# Nanobody variants against an Actinomycetes response regulator

The target was a response regulator transcription factor from Actinomycetes.

Target sequence: MTERLMDLVSTGRATASPDPRLDRLSEREVEVLTRVGLGETNDEIASALHLSPATARTYVSRILAKLSARDRPELVVIAHRSGLVR

Starting nanobody, numbered sequentially along the chain: QVQLVESGGSLVQPGGSLRLSCAASGRTSSIKTMGWFRQAPGKEREFVAAILLIVGTTNYADSAKGRFTLSRDNTKNTVYLQMNSLKPDDTAVYYCAAAERFSTNLENLPNYYWGQGTQVTVSS

All structures and effects on binding were computed, not measured.

## L52I

L52I, in CDR2, was predicted to be harmless but no improvement, so the starting design remained the incumbent. Both isomers rested against target L84, suggesting that this hydrophobic contact tolerated either branching pattern.

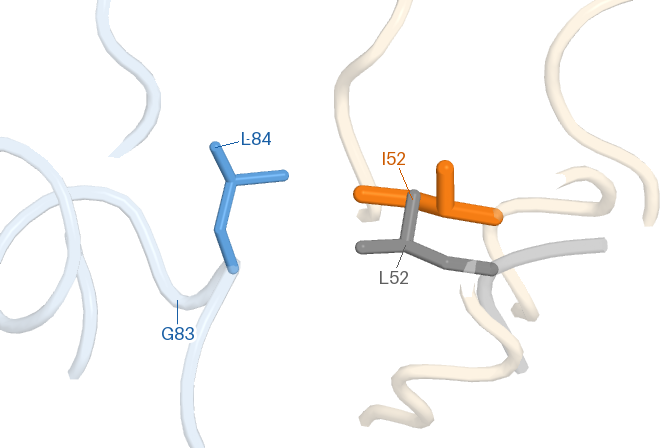
L52I is shown with the old side chain in gray, the new one in orange, and target G83 and L84 in blue. Only one of the repeated predictions is pictured each time, with dashes for its possible hydrogen bonds; the text goes by what most predictions agree on, which may be fewer bonds.

## L52I+N105Y

The L52I+N105Y mutant scored above the incumbent and replaced it. In CDR3, N105 had donated a hydrogen bond to the backbone of target A16, whereas tyrosine lay along the target loop at A16, S17 and P18. Since L52I alone was neutral, the gain probably came from the ring covering more of this loop.

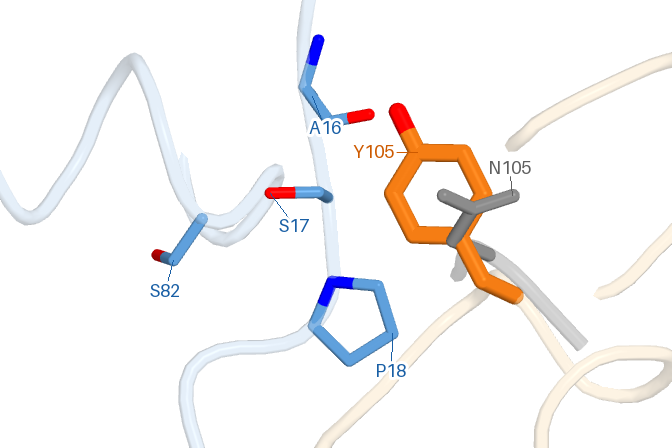
N105Y is shown beside target A16, S17, P18 and S82.

## I52N

The calculation strongly disfavored I52N. Isoleucine had leaned on target L84, but the mutant could not be placed reliably on the target. A polar amide was presumably a poor partner for a leucine that had accepted both aliphatic residues.

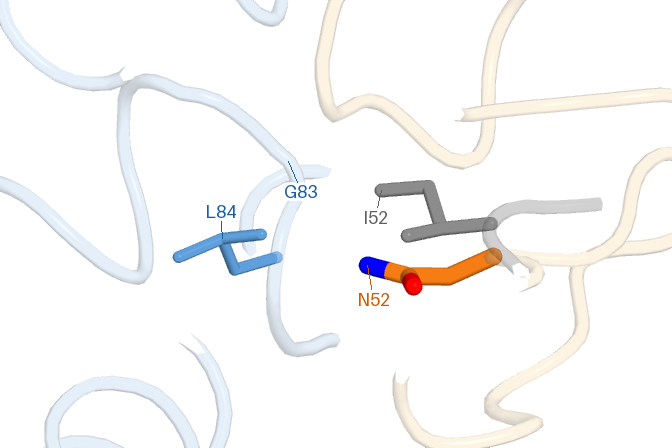
I52N is superimposed on the incumbent's pose near target G83 and L84.

## Y105A

Y105A scored below the incumbent. Where tyrosine had covered target A16 through P18, alanine only grazed A16 and G83. Binder V55 picked up target V30, but this apparently did not make up for the missing ring.

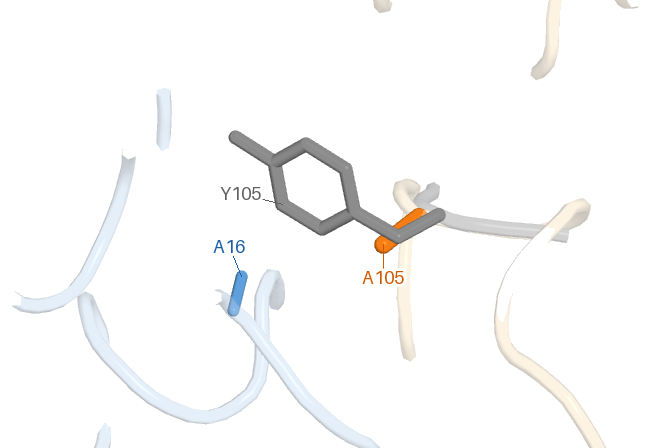
Y105A is shown near target A16, with the old binder laid onto the new pose.

## T57N+Y105H

T57N+Y105H was predicted to be very harmful. In CDR2, N57 preserved threonine's hydrogen bond to the backbone of target L84 but not its packing against L84 and R86. H105 reached only target A16, and binder N59 lost a hydrogen bond to target R86. Both changes thinned the packing, so either could have been responsible.

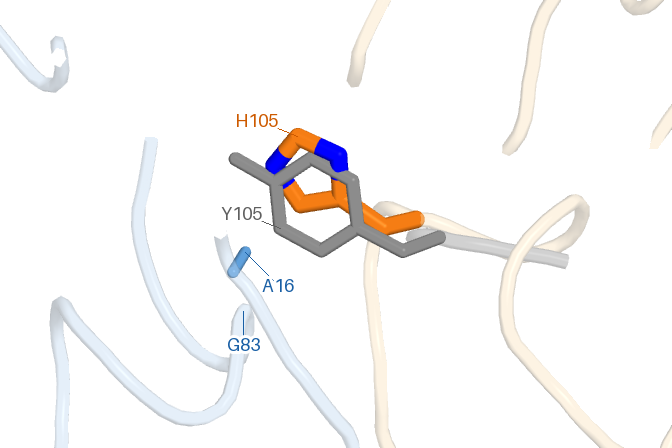
Y105H appears beside target A16 and G83, with the old binder fitted to the new pose.

## N108L

The CDR3 change N108L was strongly favored by the calculation and was carried forward. Asparagine had merely brushed target P18, while leucine settled against both A16 and P18. Alanine and proline side chains offer an amide no hydrogen-bonding partner, which may explain the advantage of a nonpolar residue of similar size.

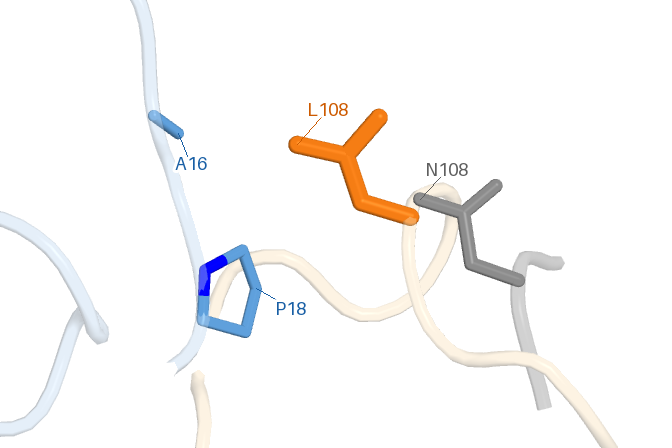
N108L is shown with target A16 and P18.

## F102G+S103A

By the model, F102G+S103A was much less likely to bind. In the incumbent's CDR3, F102 met target V30, while S103 touched target P18 and hydrogen-bonded to the backbone of S82. The mutant had no dependable pose. Loss of the ring, loss of the hydroxyl and glycine's flexibility could each have contributed.

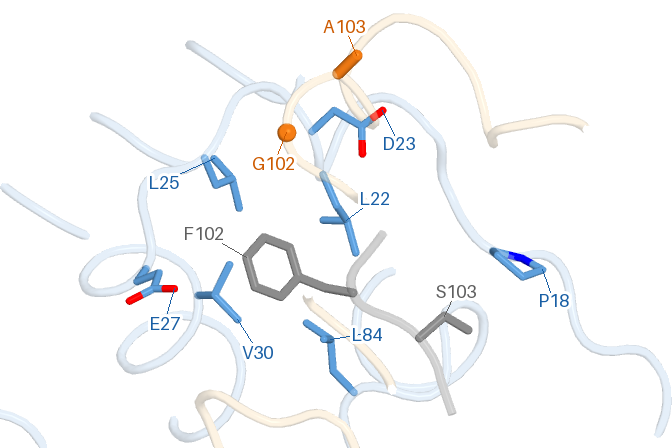
F102G+S103A is overlaid on the incumbent's pose among target residues including P18, L22 and V30.

## I54H+T57V

I54H+T57V, both in CDR2, scored far below the incumbent. Like isoleucine, H54 lay against target helix residues E27 and E31, and it added a hydrogen bond to the E27 backbone. V57, with a methyl in place of threonine's hydroxyl, still touched target L84 but lost the backbone hydrogen bond and the contact with V85. The salt bridge from binder K32 to target E27 also disappeared. These losses may have outweighed the new bond.

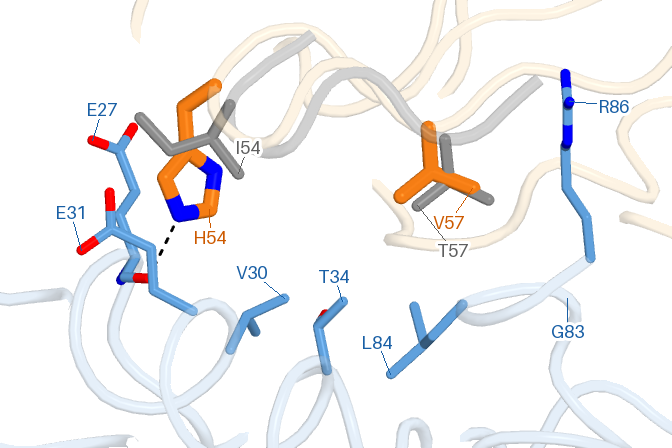
I54H+T57V is shown with target residues including E27, E31 and L84.

## F102T+Y105W

F102T+Y105W was disfavored by the calculation. Position 102 traded target V30 for L22. W105 kept tyrosine's contacts with target A16, S82 and G83, reached P18 and R86, and hydrogen-bonded to the R81 backbone. Binder I54 and V55 gained target V30, while K32 lost its salt bridge. Removing the ring at 102 may have cost more than tryptophan supplied, although neither change was tested alone.

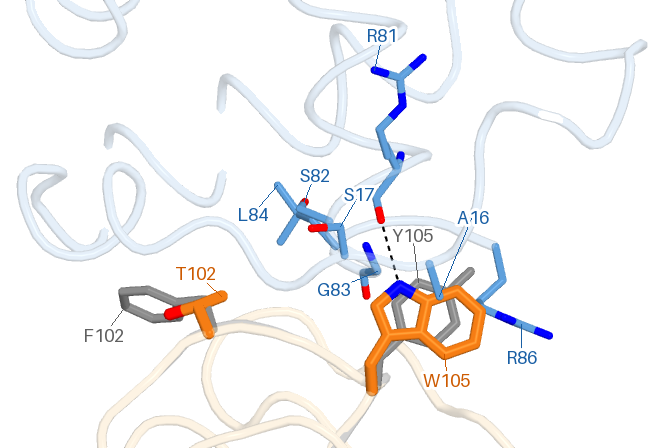
F102T+Y105W appears with target residues including A16, R81, S82 and G83.

## I54L+F102Y

Predicted to be helpful, I54L+F102Y became the incumbent. L54 retained target E27 and E31 and added V30, while Y102 retained V30 and added L22. Fuller coverage of this hydrophobic helical patch plausibly explained the gain, though the credit could not be divided. Binder R101 stopped packing against target D23, and the K32 salt bridge was again lost, suggesting that this bridge was dispensable.

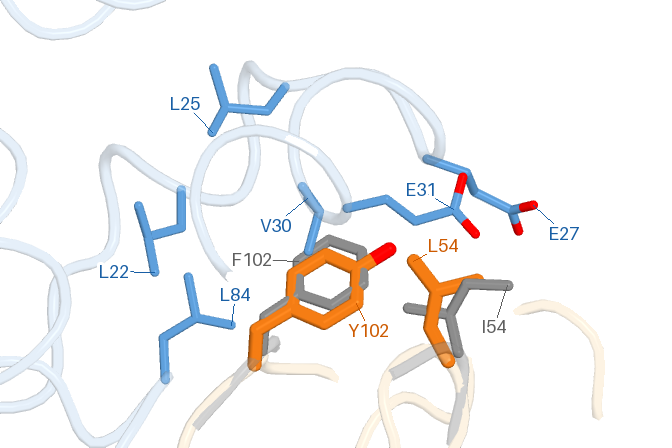
I54L+F102Y is shown with target residues including L22, E27, V30 and E31.

## Y105S+L109V

Y105S+L109V scored far below the new incumbent. Serine touched target A16 and hydrogen-bonded to its backbone, but gave up tyrosine's reach to S82 and G83. Further along CDR3, V109 kept leucine's contact with target P18, and L108 gained target S17. The missing ring was the more visible loss, but shortening residue 109 may also have mattered.

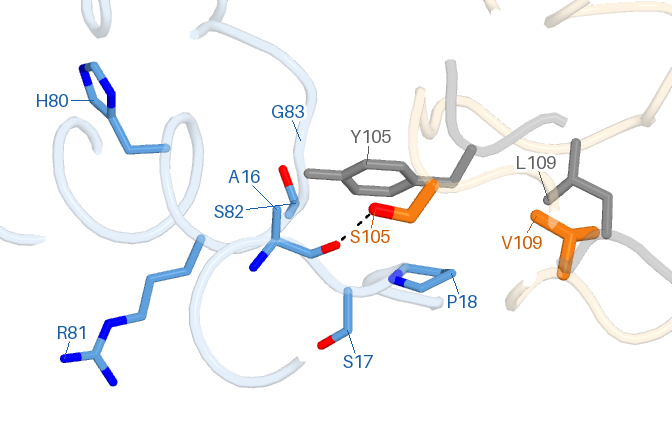
Y105S+L109V is drawn beside target A16 to P18 and H80 to G83.

## V55A+L109A

The model rated V55A+L109A much less likely to bind. In CDR2, A55 held on to target T34 but not E31. A109 lost target P18 and found no stable partner, although binder R101 now touched that proline. Trimming both side chains probably left too little nonpolar surface against the target.

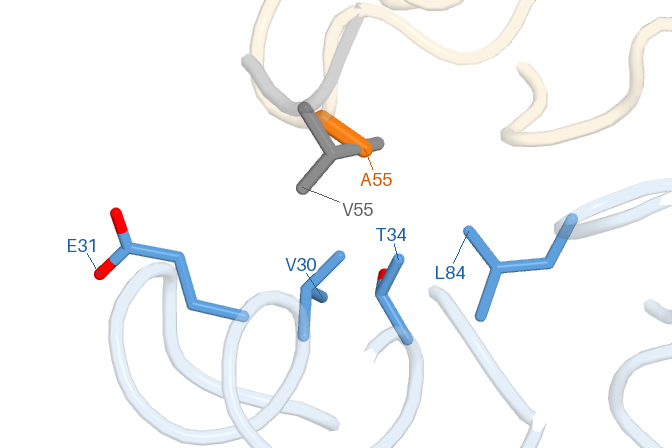
V55A is shown with target V30, E31, T34 and L84.

## T58I+Y102W

T58I+Y102W scored about level with the incumbent and was not kept. Either residue at CDR2 position 58 only skimmed target R86. W102 added target E27 to tyrosine's contacts with L22 and V30. Elsewhere, binder E107 formed a salt bridge with target R13 and R101 regained packing against target D23, while S103 slipped off target P18. The extra contacts brought no net predicted benefit.

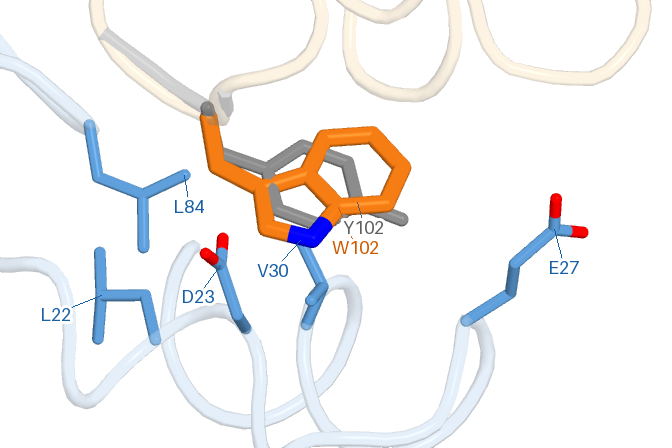
Y102W appears among target L22, D23, E27, V30 and L84.

## Y105R

Y105R was predicted to do substantial harm. Tyrosine had spanned target A16, S82 and G83, whereas arginine scarcely reached A16. A flexible, charged chain seemed unable to replace the broad face of the ring.

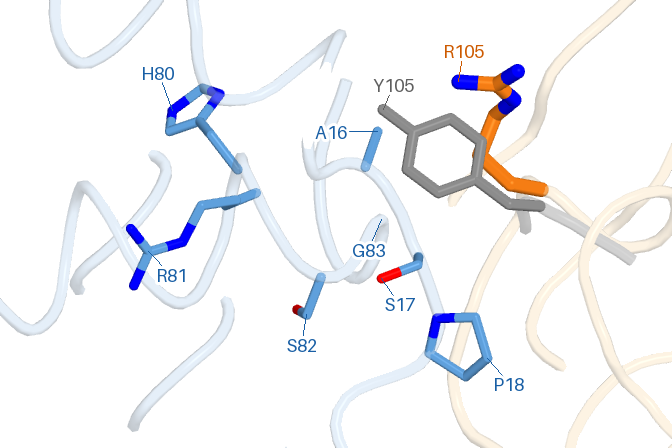
Y105R is shown near target A16 to P18 and H80 to G83.

## V55F+R101Y

The calculation heavily disfavored V55F+R101Y. V55 had sat against target E31 and T34, while R101 in CDR3 had touched target P20 and formed a salt bridge with D23. No credible complex emerged for the mutant, so crowding at 55 and loss of charge at 101 remained only possible explanations.

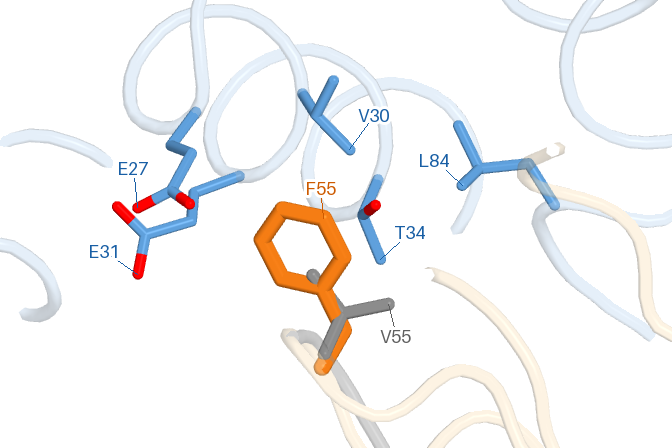
V55F is placed on the incumbent's pose beside target residues including E31 and T34.

## V55S+T57V

V55S+T57V scored far below the incumbent. S55 lost target E31 and hardly met T34. V57 kept target V85 but neither packed against L84 nor bonded to its backbone. Binder Y102 also lost target L22, and a new hydrogen bond from Y105 to the backbone of target H80 apparently could not compensate.

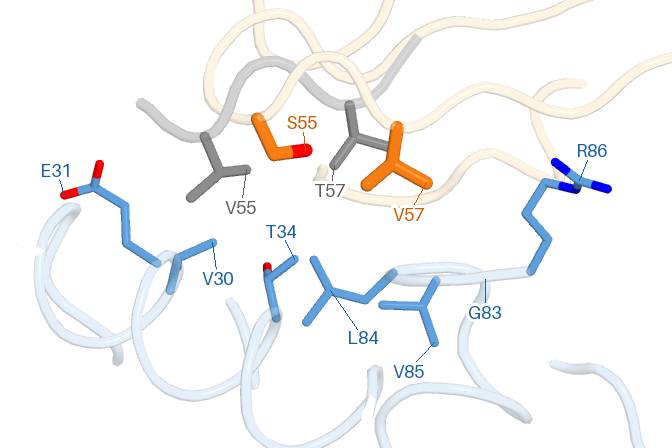
V55S+T57V is shown with target residues including E31, T34, L84 and V85.

## The final design and the target's preferences

The best design carried L52I+I54L+F102Y+Y105 in place of N105+N108L. It scored far above the start, and its interface was predicted with confidence.

Final sequence: QVQLVESGGSLVQPGGSLRLSCAASGRTSSIKTMGWFRQAPGKEREFVAAIILLVGTTNYADSAKGRFTLSRDNTKNTVYLQMNSLKPDDTAVYYCAAAERYSTYLELLPNYYWGQGTQVTVSS

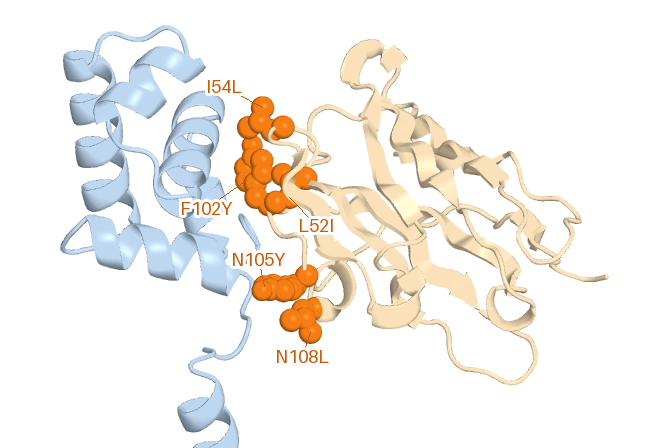
The final complex is shown with the target pale blue, the binder pale orange and the changed side chains as orange spheres.

In CDR3, the predictions favored leucine at 108 against target A16 and P18, the clearest single gain, and tyrosine at 105 across target A16, S82 and G83. The better designs had an aromatic ring at 102 by target L22 and V30. They also retained R101 opposite target D23, L109 on target P18, and hydrogen bonds from S103 and T104 to the target backbone at S82 and G83.

In CDR2, the predictions favored leucine or isoleucine at 52 against target L84, leucine at 54 and valine at 55 along the target helix, and threonine at 57, which combined packing with a backbone hydrogen bond. Only positions 52, 105 and 108 were changed singly, so the other preferences were less certain.

The calculation disfavored asparagine at 52, small or charged residues at 105, and paired changes that removed the ring at 102 or replaced V55 or T57. Overall, it preferred well-fitted nonpolar and aromatic surfaces, and extra hydrogen bonds did not rescue mutants that gave up established contacts.